Design review of a minibinder against an Entamoeba ubiquitin-conjugating enzyme family protein

Target sequence: MTKRITGEFAKLQKNKEGWFTVGTYSDDIYQWKVIINGPENSPYEGGKFEVKITLPKEYPHKPPMLVVMTKVYSPIVNPEDHTICHPILQTDNKPGNWAPTSSVYEVLVAFRSMLGSLSTDHVSDTEVAQVLAERPEEFKKTAREWTKLYAK

Starting binder, 65 residues: QYIYEGRRDGRRYRNVFFRDEERNDYEVRLFEPNGRRYLRVRSFHPERLYRFFLRLARRYRLYPR

Predicted starting complex, target first:
Amino acid sequence: MTKRITGEFAKLQKNKEGWFTVGTYSDDIYQWKVIINGPENSPYEGGKFEVKITLPKEYPHKPPMLVVMTKVYSPIVNPEDHTICHPILQTDNKPGNWAPTSSVYEVLVAFRSMLGSLSTDHVSDTEVAQVLAERPEEFKKTAREWTKLYAK
Amino acid sequence: QYIYEGRRDGRRYRNVFFRDEERNDYEVRLFEPNGRRYLRVRSFHPERLYRFFLRLARRYRLYPR
């Protein structure tokens, strides 16, 4: 349990991909502070997005919780609790769901990809999703404005 | 499954809300059966998505089938 978590944390801290950094909140290895660069060729490009990863005591048998701490204009972020709904975070034993072999790295990849996809799959904010679906240029303008304002 | 329909400028529009059992999520789809107009939104949140389905039906003046 703790060995798995500290091993994953150390691996990500020395990861050289350059699109994220990993630390902790309050020196708690169960609460990760991850700064993720916005996807290139998206309205989030140039932004830095803080996510809080909370690891349950049952990890890795249960998925982590991901909360988006940075204010972001996106259909994937729940407007009330700032969580996301990606298949990797579900436990229904469907393809692409969480499995004990899954990792926090894969969750971060999924989040960044989902954010940049500009898709109306797995939506948590239907008001924003409607803007994206009906007025995509208006969506992109607002998303860029919020990235500039809040994701520095 | 819910289906609402209506006509605009001689064209039929259909708004559908359903559970996708393969994906274990929910979908709202607005489309013209004989055309290419298409809006699709999926979510794991059935209540939030259902409210969106109703809001969409009101905007396009669609009614229960």

The site centers on a target loop, T120 to S124, and the helix after it, which presents T126, A129, Q130, A133 and E134. Beside them lie E80, a patch formed by C85, P87 and Q90, and D92. The binder's fourth strand pairs with the loop through backbone hydrogen bonds, the turn after that strand covers the C85 patch, and the binder's helix runs along the target helix. Below, residues numbered up to 65 are the binder's, and all higher numbers are the target's.

Every structure and binding effect described here is computed, not measured. Each mutant is made from, and compared with, the best design so far, called the incumbent.

The first mutant, F44Y, leaves computed binding about the same. In the turn after the strand, phenylalanine lies against target C85, P87, Q90 and H122. Tyrosine keeps all but P87, and binder D25 gains a hydrogen bond to H122. The patch seems to accept a hydroxyl without rewarding it, and the starting design remains the incumbent.

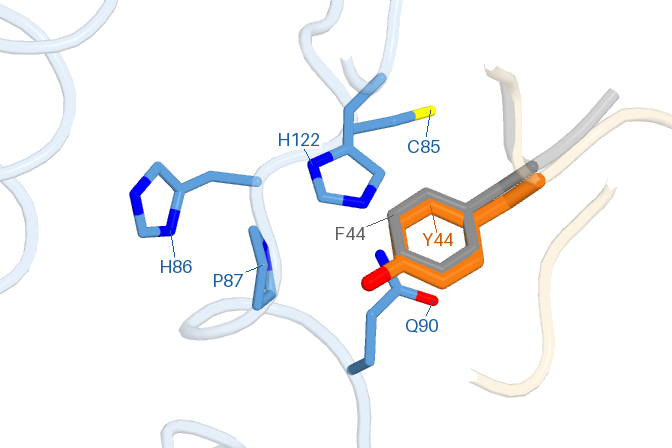
F44Y beside target C85, P87, Q90 and H122, with the old side chain in gray, the new one in orange and target residues in blue. These views use one predicted model apiece and draw its polar contacts as dashes; the description keeps to bonds found in a majority of the models.

R40K/R42H/R55H/L56I is computed to be unfavorable. In the incumbent, R40 forms a salt bridge with target D121, R42 pairs with the loop backbone, R55 hydrogen-bonds to T126, and L56 grazes Q130. The mutant cannot be placed reliably on the target. Shortening these arginines may weaken both strand and helix contacts, but no single substitution can be blamed, and all are dropped.

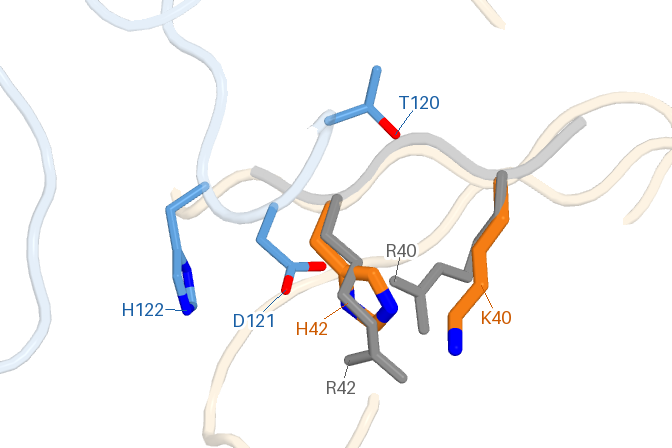
R40K and R42H near target T120, D121 and H122.

F44L is predicted to be tolerated, with no real gain. Leucine holds on to target C85 and Q90 while giving up P87 and H122, which suggests that the ring's wider reach is dispensable. F44 stays.

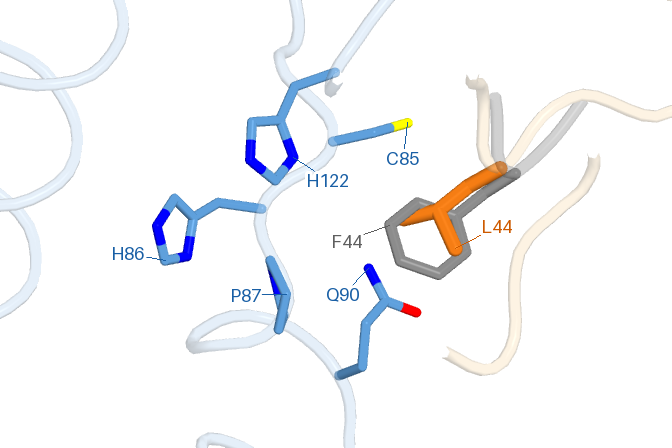
F44L with target C85, P87, Q90 and H122.

With F52L, computed binding goes up. This helix position rests against target T126 and Q130 before and after, and binder R55 loses its hydrogen bond to T126. These contacts do not explain the gain, though a smaller hydrophobic side chain may fit more easily between the helices. The mutant becomes the incumbent.

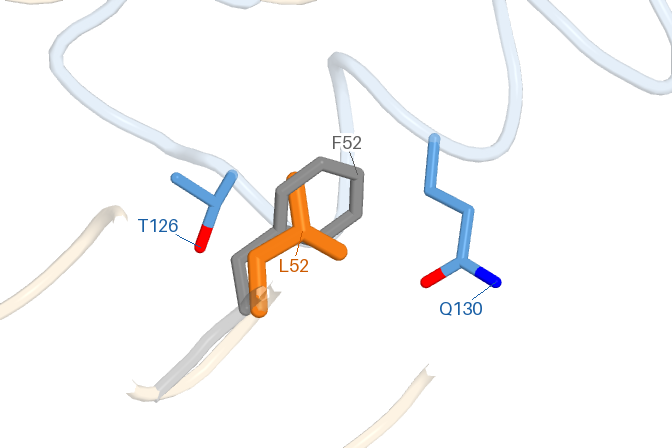
F52L facing target T126 and Q130.

R40E gives a large predicted loss. The strand arginine had a salt bridge to target D121 and a backbone hydrogen bond to T120, whereas the mutant has no dependable binding geometry. Glutamate would put a negative charge next to D121, so repulsion is the likely cause. R40 is retained.

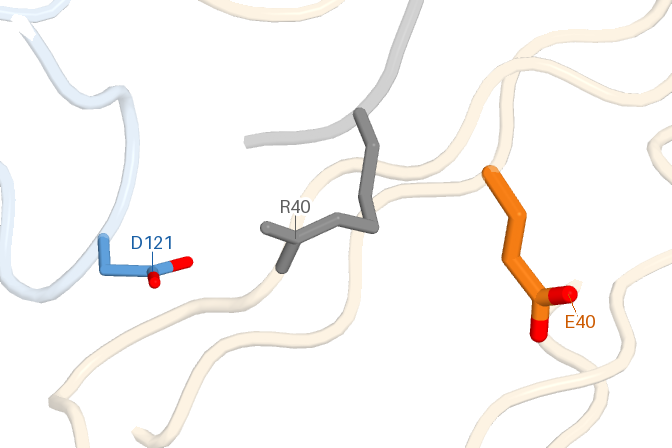
R40E near target D121, with the mutant laid onto the earlier design's pose.

H45A is predicted to be severely damaging. From the turn, histidine contacts both target C85 and S124, linking the patch to the loop. With alanine, the modelled placement becomes uncertain. A methyl group is probably too short to span that space, and the incumbent keeps H45.

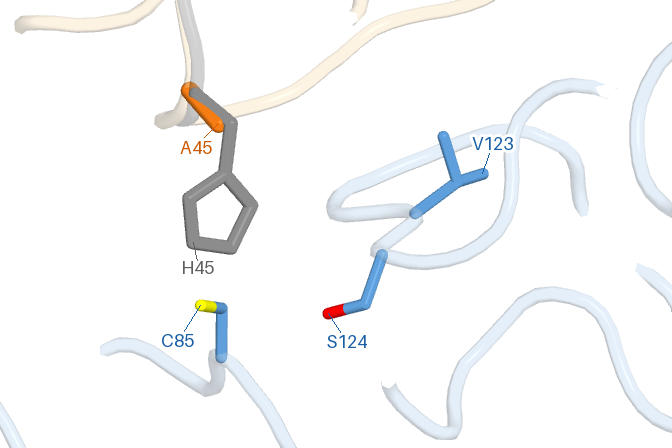
H45A among target C85, V123 and S124.

For L39H, computed binding falls sharply. The strand leucine lies against target A133 and E134, and the histidine mutant finds no convincing position on the target. A flat, more polar ring may be a poor substitute for an aliphatic side chain next to the methyl group of A133. The substitution is discarded.

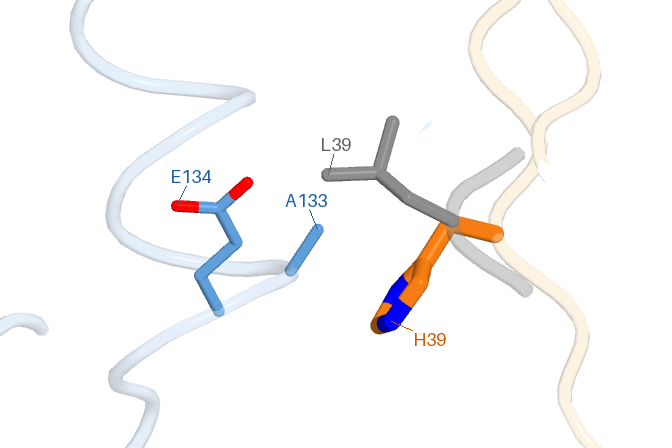
L39H next to target A133 and E134.

V41F brings a predicted gain. In the incumbent, this strand valine touches only target V123. Phenylalanine instead reaches T120, A129, Q130 and A133, plausibly filling the space that the small alanines leave between loop and helix. The gain comes even though target H122 loses its backbone hydrogen bond with binder R42 and its contact with F44. F41 is carried forward.

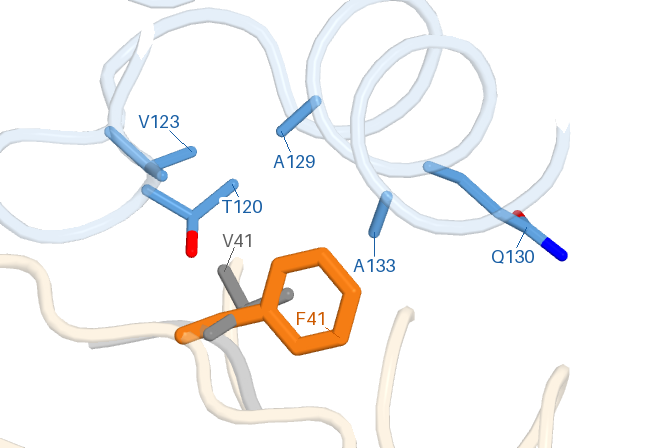
V41F with target T120, V123, A129, Q130 and A133.

R42Y is computed to be strongly unfavorable. Tyrosine preserves this strand position's backbone bonds to target T120 and V123, restores the one to H122, and still leans on D121. Neighboring R40 loses its salt bridge to D121, but that alone need not account for so large a drop. The positive charge of R42 may matter near this acidic loop, and the arginine stays.

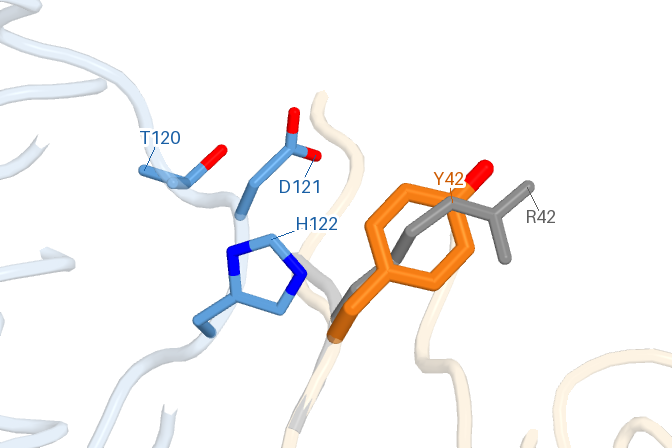
R42Y alongside target T120, D121 and H122.

R59E is predicted to be advantageous. The helix arginine formed a salt bridge with target E134 but also sat close to R135, a like charge. Glutamate hydrogen-bonds to Q130, and binder L39 picks up contact with E134. Since the new carboxylate is itself near E134, charge alone gives no clear explanation; the Q130 bond and relief from R135 may outweigh that cost. This is the new incumbent.

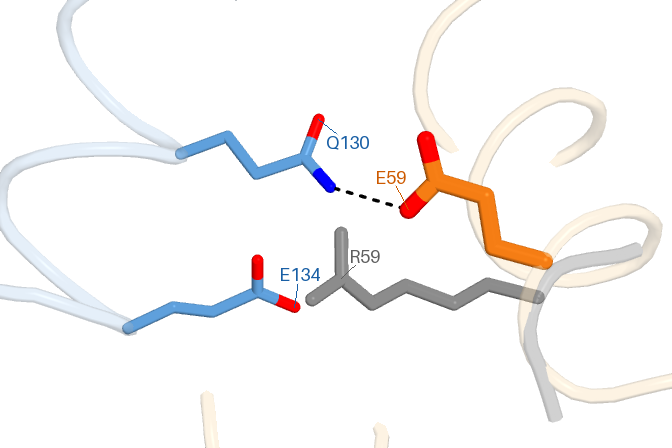
R59E near target Q130 and E134.

Computed binding rises with N15A/F44Y/Y50F/Y60R. Position 15, in the second strand, and position 50, in the helix, have no lasting target contact in either form. Y44 keeps C85 and Q90 but not P87. At helix position 60, a hydrogen bond to target E134 becomes a salt bridge. Meanwhile, L39 loses its hold on E134, and R55 loses a hydrogen bond to the T126 backbone. The salt bridge is a plausible contributor, especially with E59 nearby, but no mutant isolates it. All four substitutions are adopted.

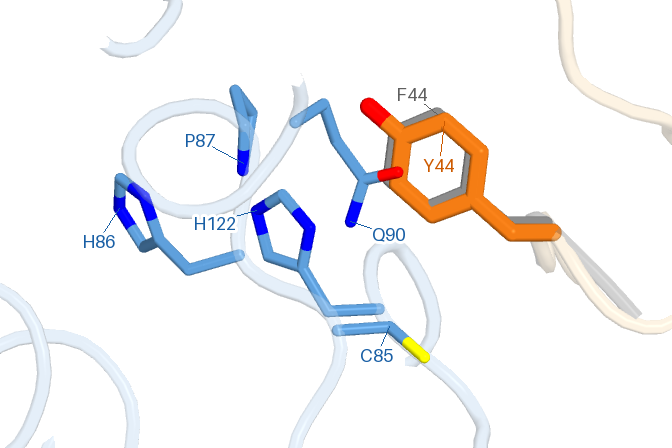
F44Y, one of this mutant's substitutions, with target C85, P87, Q90 and H122.

Y44Q is computed to be roughly neutral. Glutamine still touches target C85 but lets go of Q90. Aromatic, aliphatic and polar side chains have now fared alike here, so the position appears permissive. The incumbent keeps Y44.

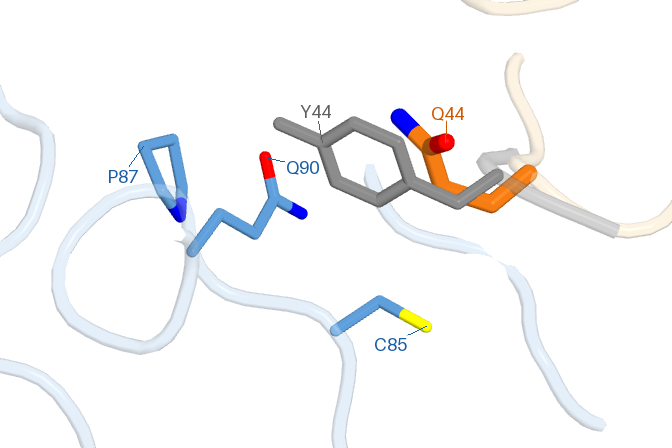
Y44Q beside target C85, P87 and Q90.

E22D/F41V/Y44F/E59R produces a large predicted loss. Loop position 22 only brushes target K94 with either acid. V41 contacts T120 and V123 but gives up A129, Q130 and A133. R59 trades the Q130 hydrogen bond for the E134 salt bridge and again approaches R135. F44 regains contact with H122, as does the R42 backbone, without rescuing the mutant. Undoing the earlier gains at 41 and 59 probably drives the loss, though the effects cannot be separated. None is kept.

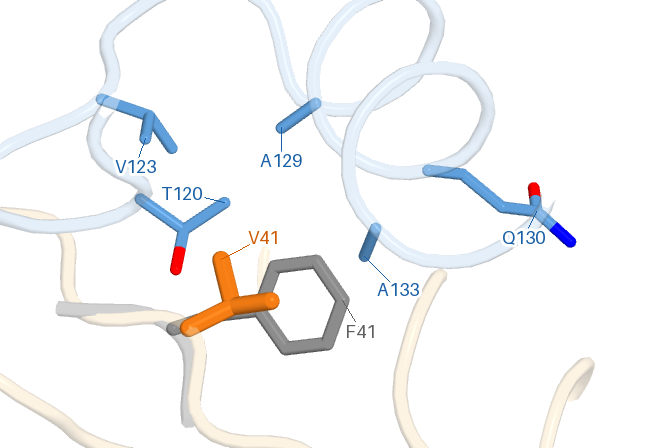
F41V, one of this mutant's substitutions, with target T120, V123, A129, Q130 and A133.

D9E makes no appreciable difference to computed binding. Neither acid at this loop position makes a persistent contact with the target, and the charge is conserved. D9 remains.

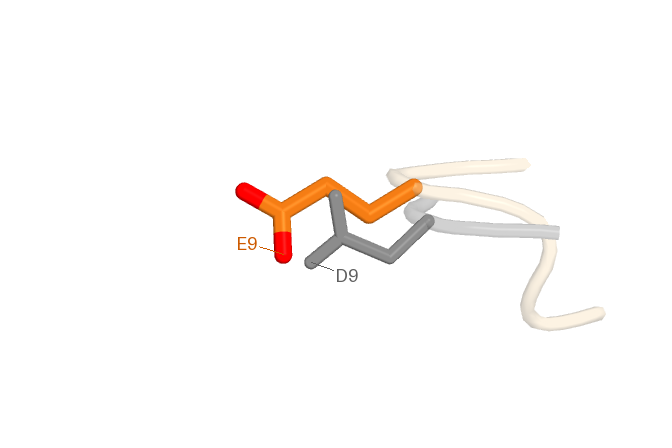
D9E, with no target residue close enough to be drawn.

With L52A, computed binding goes down steeply. Leucine touches target T126 and Q130, while alanine reaches only T126. Binder S43 also loses its packing against V123, and renewed H122 contacts from R42 and Y44 do not compensate. Taken with F52L, this suggests a size optimum, with alanine leaving a gap and phenylalanine fitting less comfortably. L52 is retained.

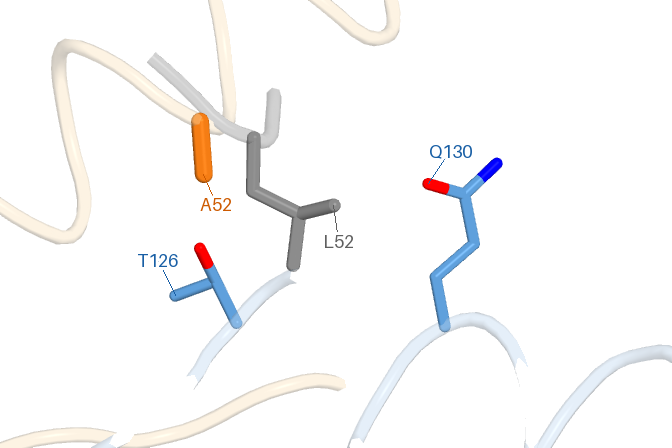
L52A facing target T126 and Q130.

R40Y is predicted to be tolerated, performing much like the incumbent. The backbone hydrogen bond to target T120 survives, and the ring rests against D121 in place of the salt bridge. A positive charge therefore seems optional here, and the R40E result more likely reflects the added negative one. The incumbent is unchanged.

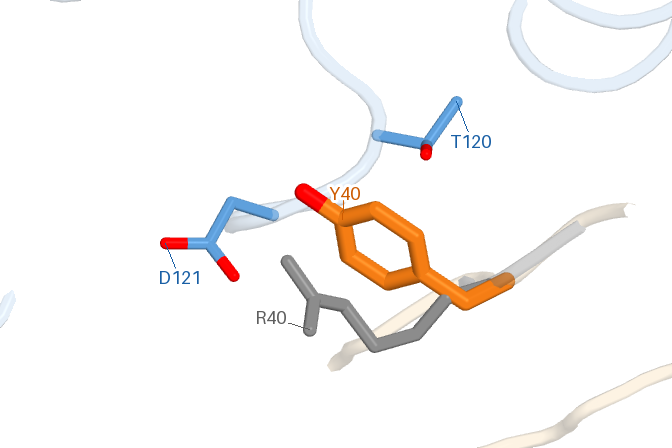
R40Y near target T120 and D121.

L39Y is computed to be unfavorable. In this incumbent, leucine makes only glancing contact with target A133 and E134, and tyrosine just skims A133. So small a difference hardly explains the loss, but histidine also fared poorly, so a ring may not suit this strand position. L39 stays.

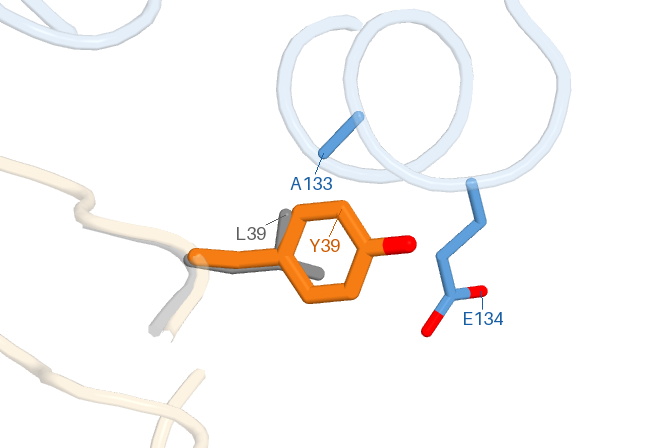
L39Y next to target A133 and E134.

The best design overall carries N15A/V41F/F44Y/Y50F/F52L/R59E/Y60R. Its predicted binding is far better than that of the start, and its interface is modelled with confidence.

Final sequence: QYIYEGRRDGRRYRAVFFRDEERNDYEVRLFEPNGRRYLRFRSYHPERLFRLFLRLARERRLYPR

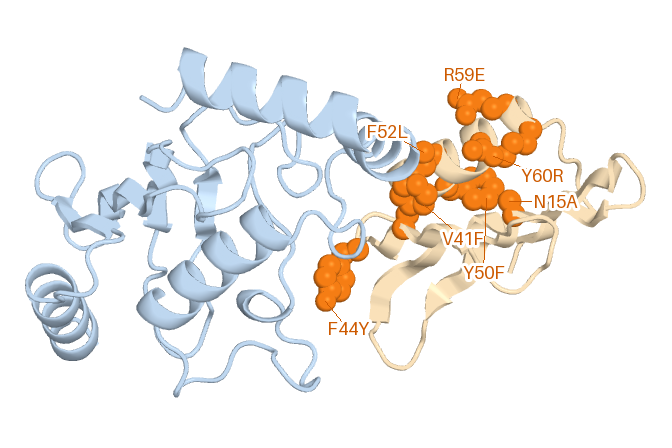
The final complex, with the target in pale blue, the binder in pale orange and side chains that differ from the start as orange spheres.

For this target, the predictions favor a binder strand paired with the backbone of T120 and V123, supported by well-sized hydrophobic side chains: phenylalanine at 41, reaching A129, Q130 and A133, and leucine at 52, against T126 and Q130. They also favor keeping leucine at 39, arginine at 42 beside D121, and histidine at 45 between C85 and S124. On the binder helix, glutamate is preferred to arginine at 59, where it hydrogen-bonds to Q130. Arginine at 60 pairs with E134, though its own contribution is unproven. The final model also links binder N24 to D92, S43 to V123 and R48 to N78 and E80, but these positions are untested.

Position 44 accepts varied side chains, position 40 takes arginine or tyrosine, and extra contact with target H122 does not track with better computed binding. The predictions argue against an acid at 40, histidine or tyrosine at 39, tyrosine at 42, and trimming 45 or 52 to alanine.